Our target is a BTB domain-containing protein from the fungus Rhizoctonia solani, and the site is a patch of helices and loops on its surface.

Here is the target, possibly just one domain of the protein: MAQQYEQKYTVCLQGHEFALRRSQIEFDGPNYFTACFLGDFREAETRRIELDRDPDLFRVVVSYLNGYVVLPLNEKSLPGGASLRPTLLNLRADAHFYQLDGLLKACDEEFDRRKSRYIVLGFKYRLYDHEVENAEVHGETCE

And here is our starting binder, a nanobody: EVQLVESGGGLVQAGGSLRLSCVASGISLSGRLAAWYRQPPGNERDWVATIHFGFTYYADSVKGRFTVSRDNAKNTLYLQMNSLEPEDTATYYCWDLKKDIWGQGTLVTVSS

Modelled complex:
């Protein structure tokens, strides 16, 4: 049977292999995966790329490519006990690297939701960024 | 408006060198996947080279002779072409993956 029968594309990250279908590759418009697998001869012929990026973050990327809502991140479900803010920053970096504009926008919107000083009537909150040094807060703040 | 403007083409003898430039406006080229393509007279557009962040990729026909690079401060993509051959004669186009836009092209003619 010819190669058009079922097309799987392998992304290997630090020894962890992920098999992607064409629909996943094309989910977020033209991107790094469409260029590598669907555009130019070499990786389109081998159907394989090797990357030295975090495979745990790539599981989130794959969920996104399947059409799932992956944000906001649940801190308790983060891989390896990672902290929320560094994980969101690194996911944003990977969205940029892979040219996944939908995921990048989602990350930026999540930062916007978390980045604001606020005072709730009857309660005061201390924000953990350099611009709000003397706000006093009882309650959780995200940043 | 997003624009790509190629320059640096011209007539050169076989064995010579040229450096093409592609100046972008309306987008920052930093980190983006961008490429050079060429269209020989009467033929289809062929892929030449791609740059993505610091990674570069080349068609077999130009590997070792051409170098793609990017100057983020000038928002400019470059193609350094050495050891030119008559079959390198083509209009060279700059392309941005995400916006799927092309420049108007710059003609390179390599005489034997």
């Amino acid at each position: 049977m010819a190669q058009q029968y079922e097309q799987k594309y392998t992304v290997c990250l630090q020894g962890h292999e992920f098999a992607l279908r064409r629909s996943q590759i094309e989910f977020d418009g033209p991107n790094y995966f469409t260029a590598c697998f669907l555009g130019d001869f070499r990786e389109a012929e081998t159907r394989r790329i090797e990357l030295d990026r975090d495979p745990d973050l790539f599981r989130v990327v794959v969920s996104y490519l399947n059409g799932y809502v992956v944000l906001p991140l649940n801190e308790k479900s983060l891989p390896g006990g990672a902290s929320l803010r560094p994980t969101l920053l690194n996911l944003r970096a990977d969205a940029h690297f892979y040219q996944l504009d939908g995921l990048l926008k989602a990350c930026d919107e999540e930062f916007d939701r978390r980045k604001s000083r606020y005072i709730v009537l009857g309660f005061k909150y201390r924000l953990y960024d350099h611009e709000v040094e003397n706000a006093e807060v009882h309650g959780e703040t995200c940043e | 408006e997003v624009q790509l403007v190629e320059s640096g083409g011209g007539l050169v003898q076989a064995g010579g060198s040229l450096r093409l430039s592609c100046v972008a406006s309306g987008i920052s080229l930093s980190g983006r996947l961008a490429a050079w393509y060429r269209q020989p007279p009467g033929n289809e557009r062929d892929w030449v080279a791609t740059i993505h962040f610091g990674f570069t990729y080349y068609a077999d026909s130009v590997k070792g002779r051409f170098t793609v690079s990017r100057d983020n401060a000038k928002n400019t993509l470059y193609l350094q072409m050495n050891s030119l051959e008559p079959e390198d004669t083509a209009t060279y186009y700059c392309w941005d993956l995400k916006k799927d836009i092309w420049g108007q092209g710059t003609l390179v003619t390599v005489s034997s």

We number each chain sequentially, without an antibody numbering scheme. Nothing has been tested at the bench: the structures and every effect on binding are a model's predictions.

At the outset, the binder's CDR2 lies against target Y32, H96 and F97, while CDR3 covers P30, N31 and A35 and reaches Q99 and D101. Each trial mutates the best design so far, which we call the reference. Mutations always refer to the binder.

## Trial 1: S30N/Y58W

For the S30N/Y58W variant, we'd expect binding to be on par with the reference's. In CDR1, serine and asparagine alike only graze target H96. In CDR2, neither aromatic at 58 makes lasting contact. We keep the starting design.

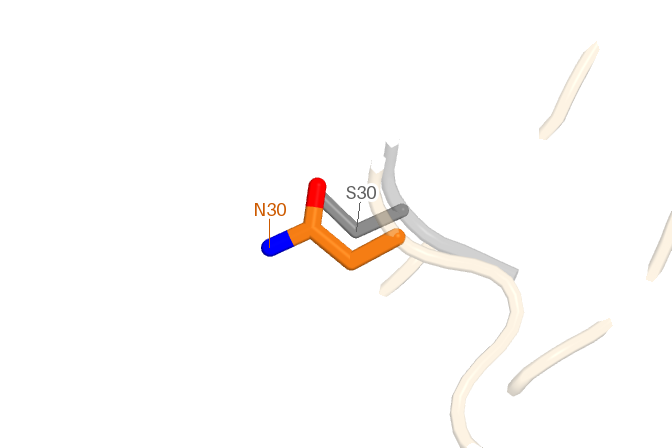
S30N, with the old side chain gray and the new one orange; target residues, blue in these close-ups, are too distant to appear. Only one of the repeated predictions is pictured each time, with dashes for its possible hydrogen bonds; the description keeps to bonds found in a majority of the models.

## Trial 2: H52L/F53L

Bearing H52L/F53L, the binder is predicted to bind much less strongly. In the reference's CDR2, H52 rests against target Y32 and F97 and hydrogen-bonds to the backbone of that F97, while F53 lies on target H96 and F97. With two leucines, no reliable pose emerges. Losing flat rings against an aromatic patch probably hurts, though we can't divide the blame.

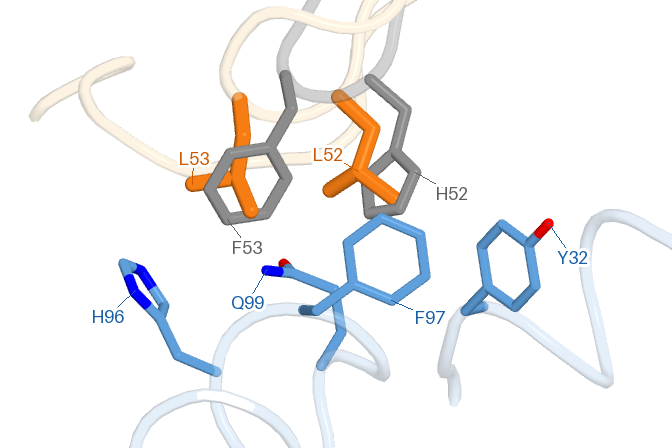
H52L/F53L beside target Y32, H96, F97 and Q99.

## Trial 3: H52V

With H52V, the modelled binder grips the target far worse. Replacing this histidine is enough by itself to leave the pose uncertain. Valine is shorter and its side chain cannot hydrogen-bond, so it presumably sacrifices both the packing and the polar anchor.

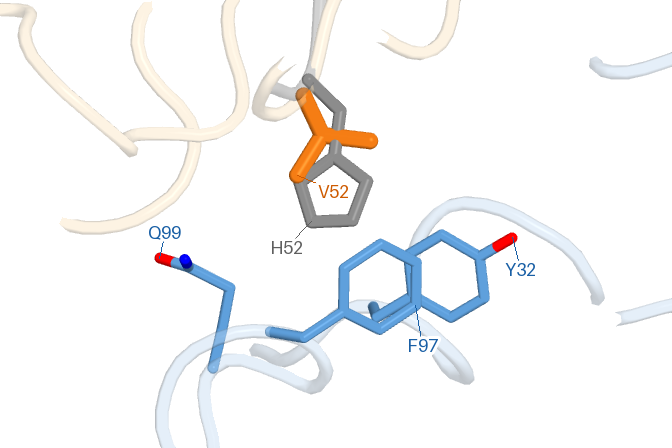
H52V beside target Y32, F97 and Q99.

## Trial 4: H52F/Y58D

For H52F/Y58D, the model expects binding to fall sharply. It finds no convincing placement. Phenylalanine keeps a ring at 52 but cannot make histidine's hydrogen bond, which suggests a ring is insufficient. Y58 had no stable contact to lose, although its new charge could also contribute.

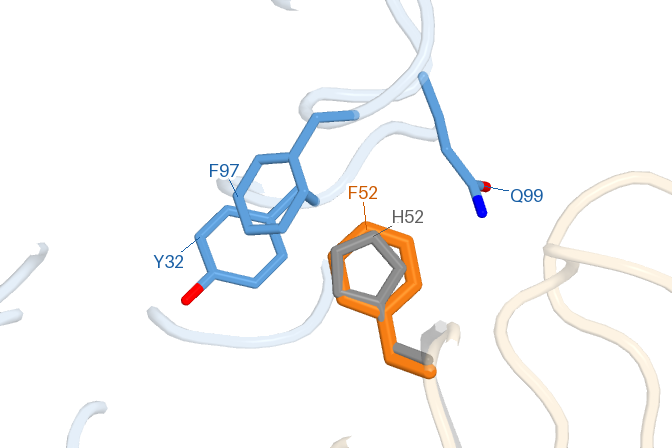
H52F beside target Y32, F97 and Q99.

## Trial 5: F55I/L97F

For the F55I/L97F variant, we'd expect binding to be stronger than the reference's. In CDR2, I55 takes over phenylalanine's contact with target F97. In CDR3, the binder's own new F97 covers target P30, N31 and A35 as leucine did, perhaps more fully with its broad ring.

Nearby, binder Y57 gains a hydrogen bond to target Y32 and contact with E43, while binder L33 eases off target A35 and binder K98 loses packing against D101. We can't credit either mutation alone, and both go into the new reference.

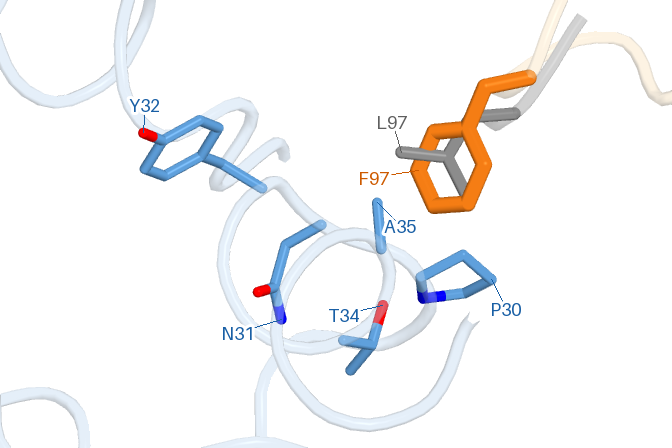
L97F beside target P30, N31, Y32, T34 and A35.

## Trial 6: L33K/H52Y

Bearing L33K/H52Y, the binder is predicted to bind far more weakly. No dependable pose remains. L33, in CDR1, only brushed target Y32, A35 and F41, but lysine brings a charge to those largely nonpolar neighbors. Tyrosine at 52 can hydrogen-bond, yet is probably too long to do so where histidine did. Either could be responsible.

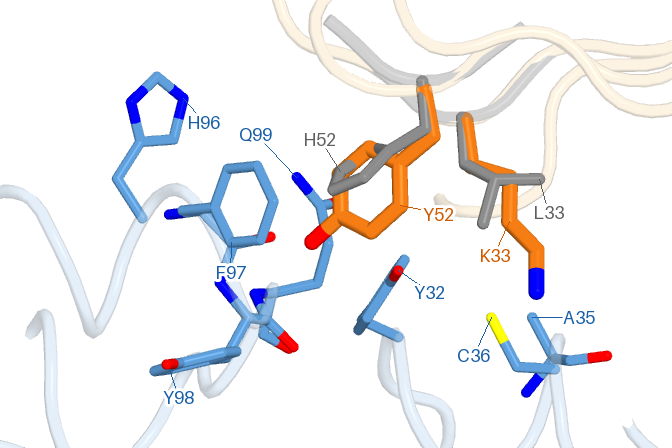
L33K/H52Y laid onto the reference's pose, near target Y32, A35, H96, F97 and Q99.

## Trial 7: H52N

With H52N, the predicted grip is much worse. Here we do have a pose to inspect. Asparagine keeps the hydrogen bond to the backbone of target F97 and adds one to Q99, but loses histidine's packing on Y32, F97 and Q99. Binder L33 and Y57 settle against target Y32 without making up the loss. Position 52 seems to need both a compact ring and a hydrogen bond, and histidine supplies the two together.

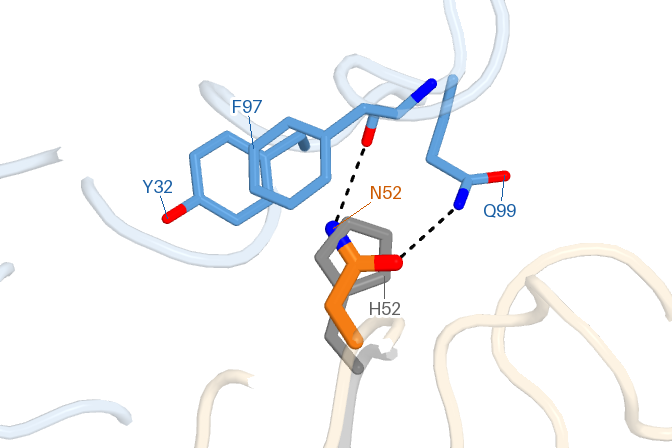
H52N beside target Y32, F97 and Q99.

## Trial 8: F53H/K98I

For F53H/K98I, the model expects binding to drop steeply. In the reference's CDR3, K98 hydrogen-bonds to the backbones of target P30 and Q99, lies along Q99 and forms a salt bridge with D101. Isoleucine has no charged tip for this work, and histidine at 53 offers target H96 and F97 a smaller, more polar ring. The variant has no trustworthy pose, and the two effects are entangled.

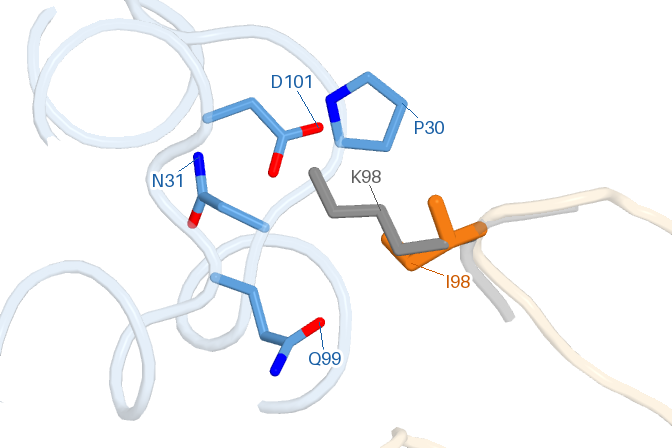
K98I laid onto the reference's pose, near target P30, N31, Q99 and D101.

## Trial 9: F53S/F97I

For the F53S/F97I variant, we'd expect binding to be far weaker than the reference's. Two binder rings disappear, one from target H96 and F97, the other from P30, N31 and A35. The model cannot place the variant with confidence, plausibly because so much packing surface is gone.

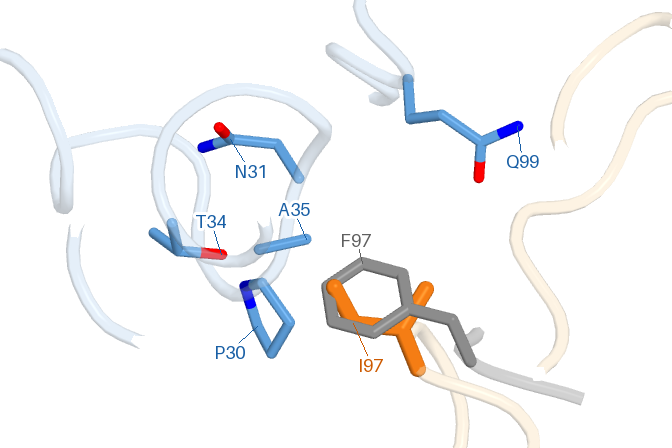
F97I beside target P30, N31, T34, A35 and Q99.

## Trial 10: S28L/G54D

Bearing S28L/G54D, the binder is predicted to bind with roughly unchanged strength. Neither position 28 in CDR1 nor 54 in CDR2 holds a contact before or after, which probably explains why added bulk and charge are tolerated. The reference stays.

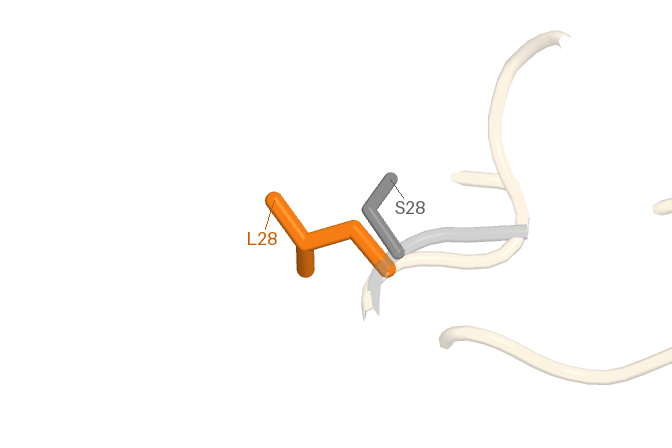
S28L, with no target residue near enough to draw.

## Trial 11: K98F

With K98F, the modelled binder grips far worse. This single mutation leaves no credible pose. A phenyl ring can neither donate hydrogen bonds to the backbones of target P30 and Q99 nor pair with D101, so this spot appears to call for lysine's charged amine.

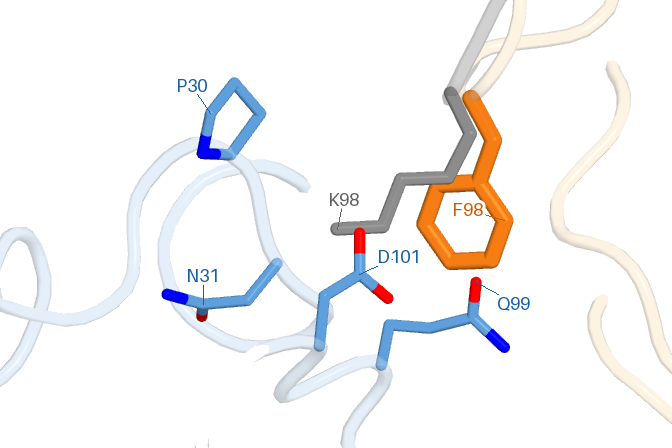
K98F laid onto the reference's pose, near target P30, N31, Q99 and D101.

## Trial 12: Y57L

For Y57L, the model expects binding to rise. This CDR2 position gives up its hydrogen bond to target Y32 but keeps its packing on F41 and E43. Meanwhile, binder L33 gains contact with target F41, and framework Y37 with target D40. The smaller side chain may let that loop settle closer. Y57L joins the reference.

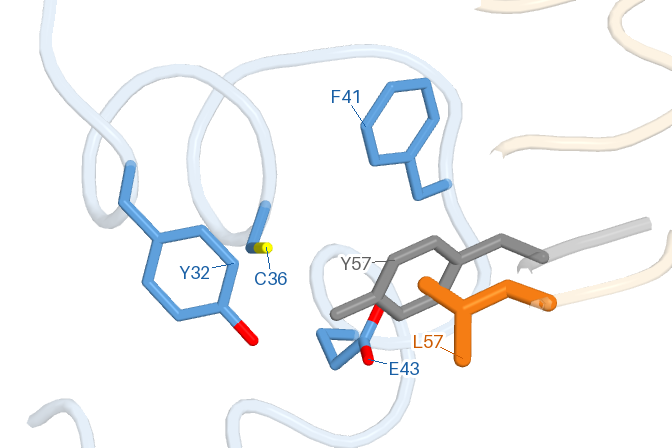
Y57L beside target Y32, C36, F41 and E43.

## Trial 13: G31L/F97L

For the G31L/F97L variant, we'd expect binding to be weaker than the reference's. In CDR1, L31 preserves glycine's backbone hydrogen bond to target Q99 and adds contact with H96. Leucine at 97 still covers target P30, N31 and A35. Binder L33 regains target A35, while binder L57 loses E43.

These contacts don't readily explain the decline. The ring at 97 may fit better, or glycine's flexibility may matter at 31. We keep the reference.

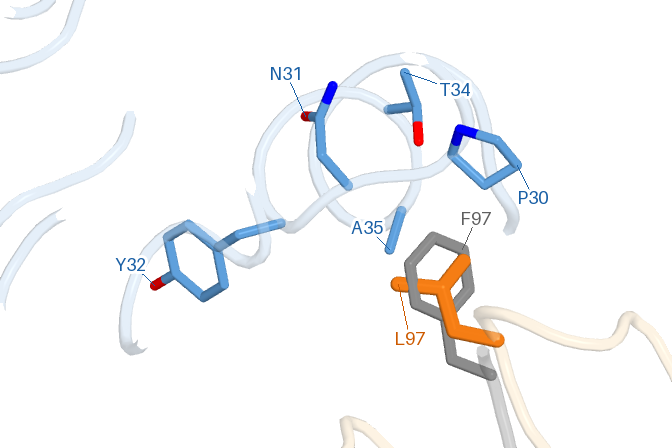
F97L beside target P30, N31, Y32, T34 and A35.

## Trial 14: T50W/K98Y

Bearing T50W/K98Y, the binder is predicted to bind much less strongly. The pose is again unresolved. T50, in CDR2, sat against target F41, where tryptophan may be too bulky. But tyrosine at 98 forfeits the salt bridge to target D101, and after K98F we suspect that losing lysine is sufficient.

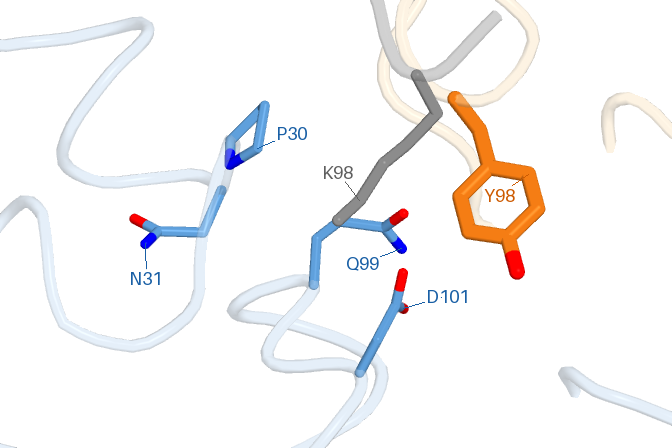
K98Y beside target P30, N31, Q99 and D101.

## Trial 15: L57D/D100N

With L57D/D100N, the predicted grip is better. Position 57 trades packing on target F41 and E43 for packing and a salt bridge with R42, although the aspartate also sits near the like charge of E43. Binder A35 now touches target F41. Position 100, in CDR3, makes no persistent contact in either form. The salt bridge is an attractive explanation, but neither mutation is tested alone. We carry both forward.

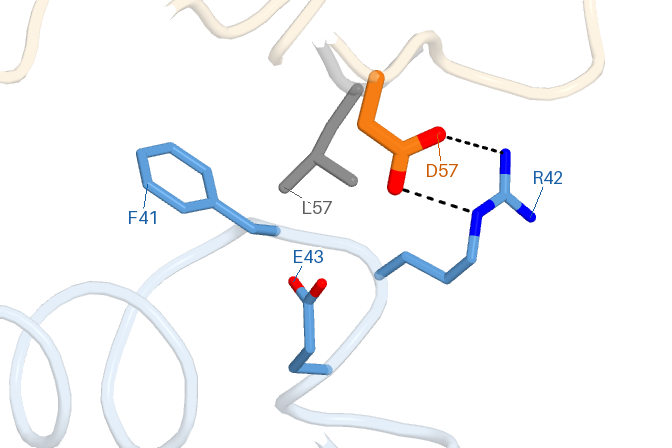
L57D beside target F41, R42 and E43.

## What this target wants

That brings us to our best design, with F55I, Y57D, L97F and D100N relative to the start. Its interface is confidently modelled, and its predicted binding is far stronger than the starting nanobody's.

Here is its sequence: EVQLVESGGGLVQAGGSLRLSCVASGISLSGRLAAWYRQPPGNERDWVATIHFGITDYADSVKGRFTVSRDNAKNTLYLQMNSLEPEDTATYYCWDFKKNIWGQGTLVTVSS

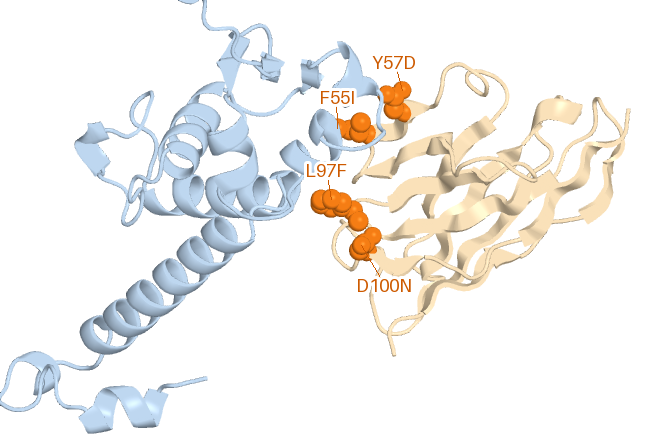
The final complex, with the target pale blue, the binder pale orange and side chains that differ from the start as orange spheres.

The predictions favor two anchors above all. One is histidine at binder 52, packing among target Y32, F97 and Q99 while hydrogen-bonding to the backbone. The other is lysine at binder 98, engaging target P30, Q99 and D101.

Around them, they favor nonpolar cover: F53 and I55 on the target's aromatic patch, and the binder's F97 over target P30, N31 and A35, though these preferences come only from paired mutations. Target F41 is surrounded by binder L33, A35, W47, T50 and W95, and target D40 hydrogen-bonds to binder Y37. At binder 57, leucine beats tyrosine, and the best design has aspartate, which joins framework D60 in pairing with target R42.

What should we avoid? The predictions argue against replacements at 52 that offer only packing or only hydrogen bonds, against uncharged bulk at 98, and, more tentatively, against giving up phenylalanine at 53. The changes at 28, 30 and 54, away from the main contacts, bring no predicted gain.